# Fitting a helical minibinder to an EthD domain

A site built from helices, a stretch of strand and a loop asks a binder to solve two chemical problems together. Nonpolar side chains have to be covered without being crowded, and polar groups that lose their water need new partners. The target here, an EthD domain-containing protein, offered such a mixed surface to a 78-residue minibinder. All structures and binding outcomes described here were computed, not measured.

Target sequence: MTVKVVGLYGQPADPAGWERRYAEDHLPLAAAIPGLRAQRAAKVHGTADGSESPFYLVGELVFDDVDAVQAGMSSPEGQAAATNFAELAPPGSLLLVVEETFDRTF

Starting binder sequence: GKKKSKKISAKQFLRLQNIVIQAAANGKLSKEDAKELFQLMAEFATDPDPSEYKKALKKIFEKIDDKELRDRALSILQ

Folding the sequences together gives this model.
């Protein structure tokens, strides 16, 4: 079953500087993780009720299953990506590992 | 298996990794210690006899400057 590593990044103090480090440092490091099937990032536009979001950006790394995530994250490339995440993530950031239970494309 | 398998599961590995990342991102663990933990955890996950890695991991996890995260990591590791 497809498994995703989802980064919910908190609000950065300097969004433009943060986005540069994310794009220039993190994205290439994460892209190198063995077993990665897809890499996505989306800036948070807000919450459904119009309130301010605690999160600025959502990043997704897609793998074939939980064992693929473990293998990828255990690699030297995965270690480098995890280290960079810890350096980059604003306070309040979360990292989730989620299993895709349903997928439909229109 | 029988109570023997001391090998960390993929789910437990990822939970420990998330704790390390969170601790380091919030300044509760040094980046150098986090990097060492990532390397040790990778070796621990593949080693059929994990007892030495477990000791090394525990020693660094004890440095986490957040009681809740530290206790959670140590509980998962045991």
């Amino acid at each position: 079953m497809t498994v995703k590593v989802v980064g919910l990044y908190g609000q950065p103090a300097d969004p433009a500087g943060w986005e540069r480090r994310y794009a220039e440092d993190h994205l290439p490091l994460a892209a190198a993780i063995p077993g990665l099937r897809a890499q996505r990032a989306a800036k948070v536009h807000g919450t459904a009720d119009g309130s301010e979001s605690p999160f600025y950006l959502v990043g997704e790394l897609v793998f074939d299953d939980v064992d693929a995530v473990q293998a990828g994250m255990s690699s030297p490339e995965g270690q480098a990506a995890a280290t960079n995440f810890a350096e980059l993530a604003p306070p309040g950031s979360l990292l989730l590992v989620v299993e895709e239970t349903f997928d439909r494309t229109f | 298996g029988k109570k023997k398998s001391k090998k960390i599961s993929a789910k437990q590995f990822l939970r420990l990794q998330n704790i390390v990342i969170q601790a380091a991102a919030n300044g509760k663990l040094s980046k150098e210690d986090a990097k060492e933990l990532f390397q040790l955890m990778a070796e621990f996950a593949t080693d059929p006899d994990p007892s030495e890695y477990k000791k090394a991991l525990k020693k660094i996890f004890e440095k986490i400057d957040d009681k809740e995260l530290r206790d959670r990591a140590l509980s998962i590791l045991q």

The binder met the target with its helices 1 and 2. Each variant was made from, and compared with, the best design up to that point, called the reference. Every swap was in the binder.

## 1. I21Y

I21, on binder helix 1, rested against target A82 and F85. The predicted effect of I21Y, judged against the starting design, was a reduction in binding, and the swap was dropped.

The variant could not be placed reliably on the target, so its contacts were unknown. A long, rigid phenol probably fitted poorly where the more compact isoleucine had sat.

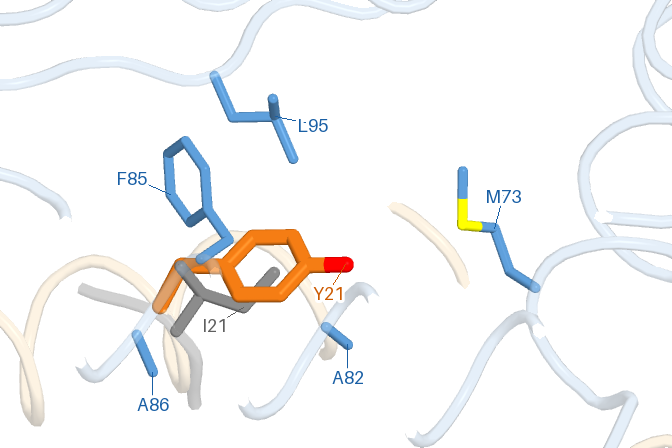
I21Y, with the old side chain in gray, the new one in orange, and target M73, A82, F85, A86 and L95 in blue. Each close-up shows one of several predicted models, with close polar atoms joined by dashes; the discussion ignores those that don't recur across predictions.

## 2. A45L

A45, on binder helix 2, only grazed target Q70 and S74. The expected effect of A45L was that binding became neither stronger nor weaker, so the reference stood.

The leucine lay against target Q70, while binder L14 gained contact with target M73 and binder Q17 hydrogen-bonded to that methionine's backbone. There seemed to be room for leucine, but the added contacts brought no evident benefit.

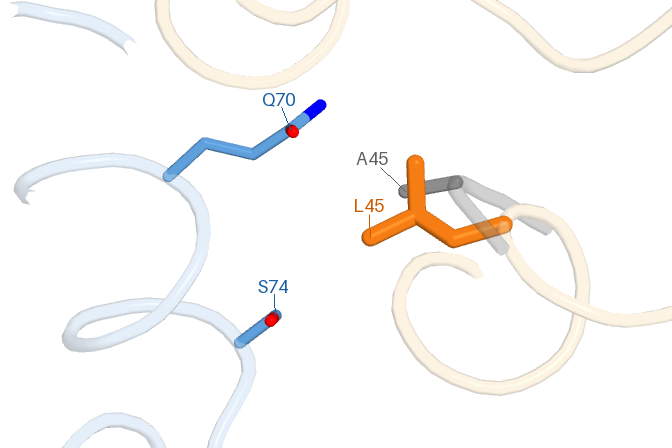
A45L beside target Q70 and S74.

## 3. A10L

The methyl group of A10, on binder helix 1, was tucked against target V66 and Q70. The A10L variant came out of the prediction as probably a worse binder and was set aside.

No dependable bound arrangement emerged. Leucine would normally suit a neighboring valine, so size was the likelier difficulty: where helices approach closely, a bigger side chain can hold them apart.

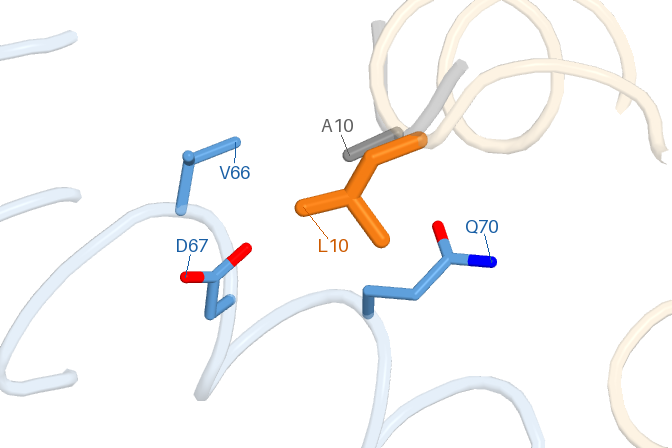
A10L with target V66, D67 and Q70.

## 4. I21K

This swap put lysine in place of the helix 1 isoleucine that met target A82 and F85. The binder bearing I21K was predicted to underperform the reference by a wide margin, and isoleucine stayed.

The model gave no trustworthy complex. Burying a charge against alanine and phenylalanine would cost hydration with no salt bridge in return, which could explain why lysine fared worse than tyrosine.

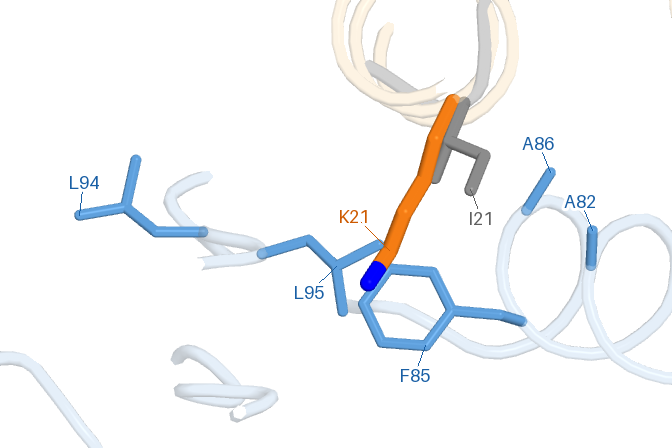
I21K, laid onto the earlier design's pose, near target A82, F85, A86, L94 and L95.

## 5. N18W

N18, on binder helix 1, touched target strand residue L95 and hydrogen-bonded to its backbone. When N18W was compared with the reference, its predicted binding was much worse, and it was discarded.

Its position on the target was uncertain. Tryptophan removed the amide and added a large indole that may not have fitted beside the strand; this variant alone could not separate those effects.

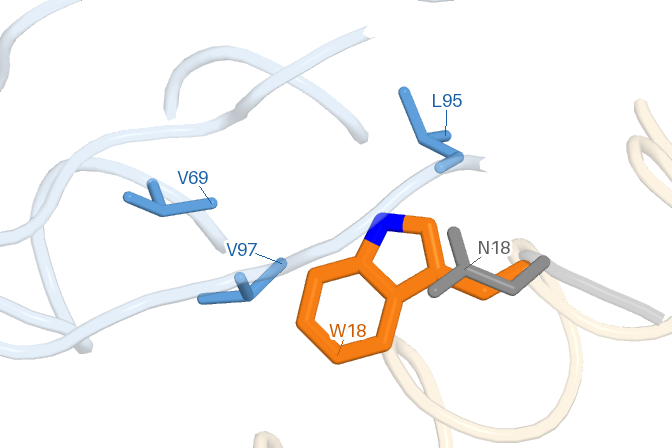
N18W next to target V69, L95 and V97.

## 6. A10K

Here lysine replaced the helix 1 alanine facing target V66 and Q70. Introducing A10K decreased the binder's predicted affinity, leaving the reference unchanged.

No convincing docking was found. Target D67 lay nearby, but any attraction to it apparently failed to offset the cost of fitting a long side chain into a methyl group's space.

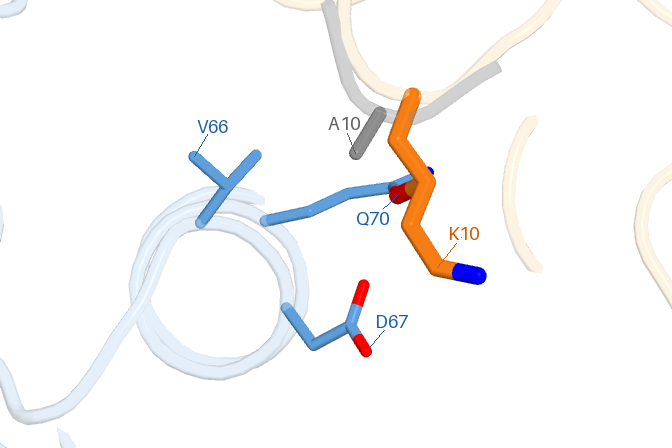
A10K near target V66, D67 and Q70.

## 7. A10R

The same binder alanine, against target V66 and Q70, next became arginine. The computed effect of A10R was a large reduction in binding, and alanine was retained.

Again the bound geometry was unresolved. With leucine, lysine and arginine all disfavored, the simplest reading was that this position lacked room, whether the side chain was greasy or charged.

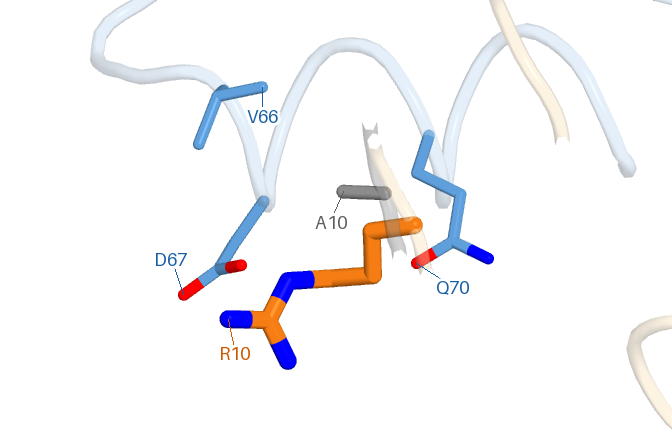
A10R alongside target V66, D67 and Q70.

## 8. A24I and F38Y

A24, on binder helix 1, skimmed target A86, while F38, on binder helix 2, lay across target A82 and T83. The predicted effect of A24I with F38Y was much weaker binding, and neither was kept.

There was no reliable complex to inspect. The branched isoleucine could have crowded the target helix, or the tyrosine hydroxyl could have been buried without a partner. The loss could not be assigned to either swap.

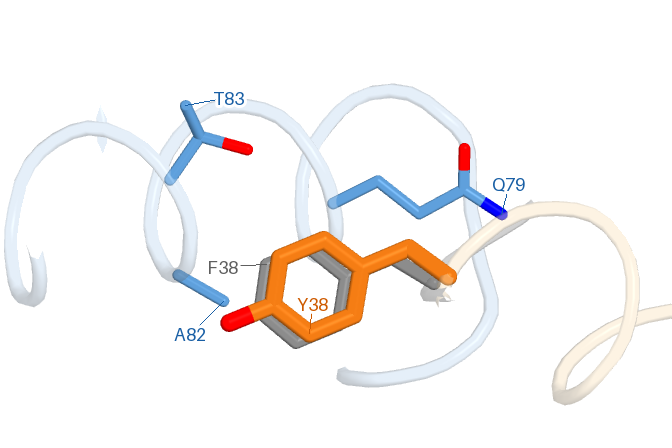
The F38Y swap with target Q79, A82 and T83.

## 9. A25V

A25, on binder helix 1, made only glancing contact with target A86 and A89, where a helix gives way to a loop. A25V registered in the prediction as probably a better binder and became the reference.

The valine settled against target F85 and A89. Its extra methyl groups probably filled a nonpolar gap that alanine had left open.

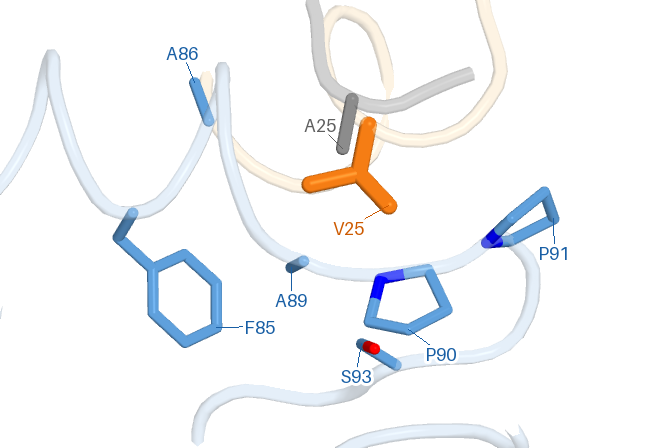
A25V among target F85, A86, A89, P90, P91 and S93.

## 10. F13E and N18V

Both swaps fell on binder helix 1, where F13 leaned on target Q70 and N18 hydrogen-bonded to the backbone of target L95. The binder bearing F13E and N18V fell far short of the reference in predicted binding, and the pair was dropped.

E13 stayed against target Q70 and hydrogen-bonded to it; V18 touched target L95 without the backbone bond. Elsewhere, binder Q17 and Q22 gained hydrogen bonds to target S74 and the S93 backbone, respectively, and binder I21 reached target L95. However, binder A10 lost target V66, binder Q17 lost target M73, and binder N26 lost its bond to the target G92 backbone. New polar contacts apparently did not repay the lost packing, though neither swap could be blamed alone.

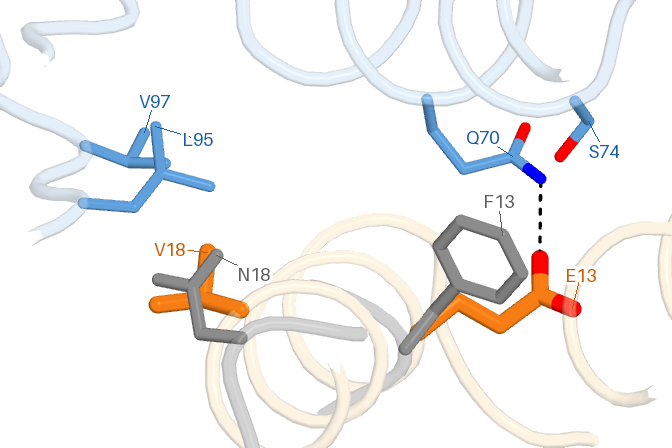
F13E and N18V with target Q70, S74, L95 and V97.

## 11. Q39I

Q39, on binder helix 2, just brushed target Q79. Set against the reference, the Q39I variant was judged about equivalent in predicted binding and was not adopted.

Isoleucine made the same marginal contact. The position was probably too peripheral for this nonpolar side chain to bury much surface.

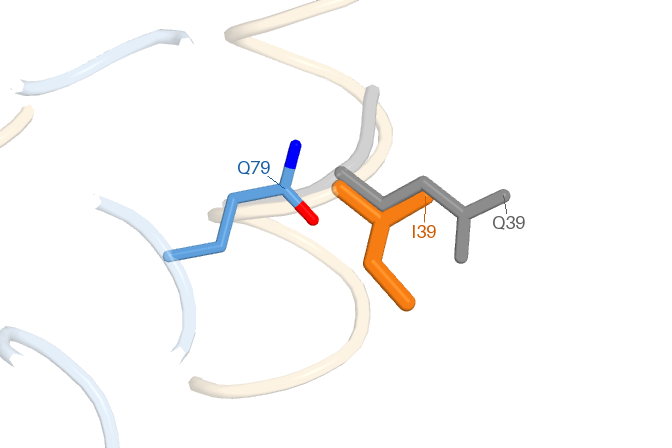
Q39I beside target Q79.

## 12. N18D

This swap put a carboxylate on binder helix 1 in place of the amide bonded to the backbone of target L95. Introducing N18D left predicted affinity essentially unchanged, and the reference kept asparagine.

The aspartate lost the hydrogen bond and scarcely reached target L95. That bond therefore looked dispensable, making bulk the likelier trouble with N18W and weakening it as an explanation for the F13E and N18V result.

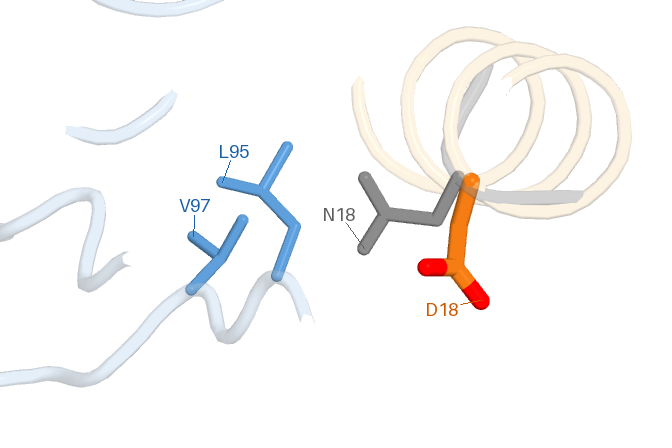
N18D near target L95 and V97.

## 13. A24F

Binder A24, lightly touching target A86 from helix 1, was now changed on its own. The modelled effect of A24F was a large reduction in binding, so alanine remained.

The variant found no well-defined placement. The ring probably collided with the target helix, which would also fit the earlier variant containing A24I. A light contact need not mean that there is space to fill.

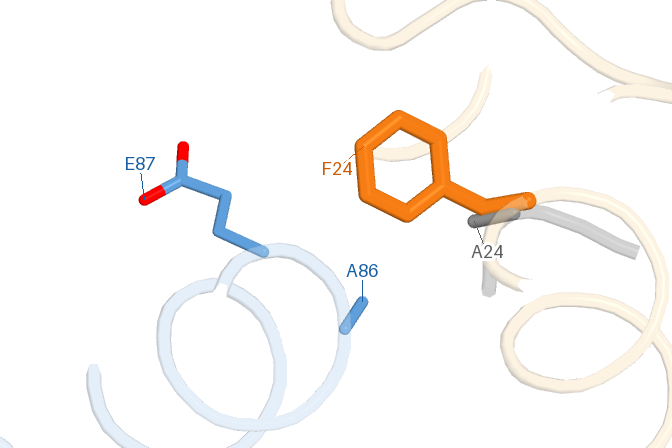
A24F next to target A86 and E87.

## 14. Q39Y and A45S

On binder helix 2, Q39 had slight contact with target Q79, as did A45 with target Q70 and S74. The predicted effect of Q39Y with A45S was stronger binding, and both joined A25V in the reference.

Y39 still only brushed target Q79, and S45 only grazed target Q70. These contacts did not explain the gain, and neither swap was tested alone.

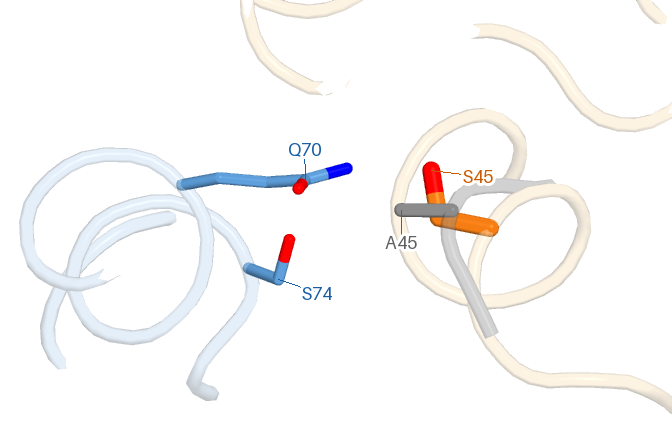
The A45S swap with target Q70 and S74.

## 15. A10K

In the updated reference, binder A10 still sat against target V66 and Q70. On this background, A10K was predicted to be a far worse binder and was rejected.

Once more, no credible complex formed in the model. The swaps accumulated elsewhere had apparently done nothing to relieve the tight fit at this part of helix 1.

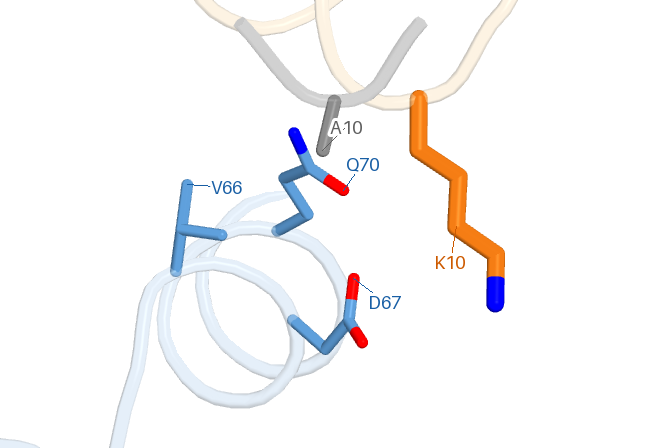
A10K facing target V66, D67 and Q70.

## 16. I21A

By this stage, the main partner of binder I21 on helix 1 was target F85. The binder bearing I21A was predicted to perform much like the reference, which kept isoleucine.

Alanine still met target F85. Binder A42 gained contact with target Q79 and binder S45 hydrogen-bonded to target S74, while binder K31 parted from target E87. Isoleucine's full bulk seemed unnecessary on this background, suggesting that tyrosine and lysine had suffered from the size or charge they introduced.

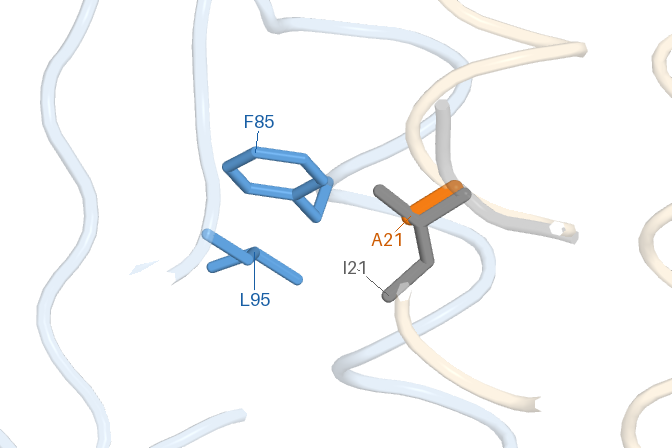
I21A with target F85 and L95.

## 17. Q17F

Q17, on binder helix 1, laid its polar side chain against target M73. The Q17F variant was weighed against the reference, and its predicted binding was better. The swap was carried forward.

The phenylalanine kept contact with target M73 and also reached A82 and L95, spanning the target's helices and strand. An aromatic ring probably suited this nonpolar patch because it buried more surface without the cost of desolvating an amide.

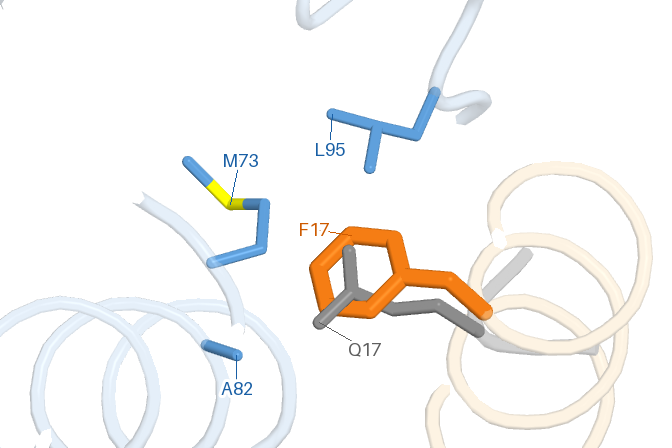
Q17F among target M73, A82 and L95.

## 18. V25A

Binder V25, seated against target F85 and A89 from helix 1, was returned to alanine. Introducing V25A sharply decreased predicted affinity, and valine was retained.

The alanine only skirted target A86, A89, P90 and P91. Binder N26 gained a hydrogen bond to the target G92 backbone, while binder S45 lost one it had made to target Q70 in the reference. Together with the forward swap, this reversal argued that valine's nonpolar packing mattered.

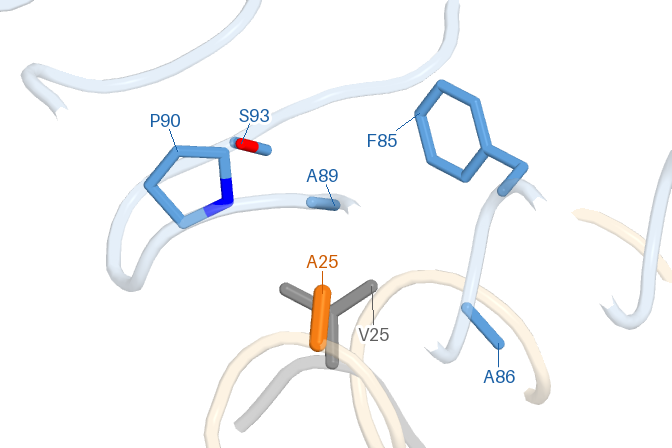
V25A near target F85, A86, A89, P90 and S93.

## The resulting design and what the target favors

The best design was variant 17, carrying Q17F, A25V, Q39Y and A45S. Its predicted binding was far better than that of the starting design, and its interface was modelled with confidence.

Final binder sequence: GKKKSKKISAKQFLRLFNIVIQAAVNGKLSKEDAKELFYLMAEFSTDPDPSEYKKALKKIFEKIDDKELRDRALSILQ

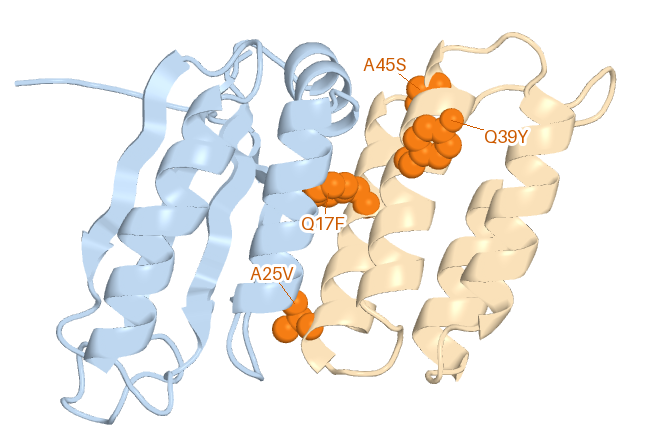
The whole final complex, with the target in pale blue, the binder in pale orange, and side chains that differ from the start as orange spheres.

Binder helix 1 supplied most of the nonpolar interface. Its A10 met target V66 and Q70, its F13 met target Q70, and its L14 covered target V66, V69 and V97. Farther along, binder F17, I21 and V25 covered the patch formed by target M73, A82, F85, A89 and L95. From helix 2, binder K31, K35, F38 and A42 lined the target's helical surface between S74 and E87, and binder S45 hydrogen-bonded to target Q70. Of these binder residues, L14, K31, K35 and A42 were never varied, and F13 and F38 changed only in pairs, so their individual requirements remained open.

The predictions favor a binder with nonpolar side chains sized to each position: phenylalanine at 17, valine at 25, a compact aliphatic residue such as isoleucine or alanine at 21, and alanine at 10 and 24. They accept asparagine or aspartate at 18, and favor Y39 and S45 as a pair, for reasons the contacts left unclear. They disfavor larger side chains at 10 and 24, tyrosine or lysine at 21, tryptophan at 18, and the pairs F13E with N18V and A24I with F38Y. Extra hydrogen bonds were a poor guide to predicted binding, and the clearest gains came from covering the target's nonpolar patch while keeping the binder small where the fit appeared tight.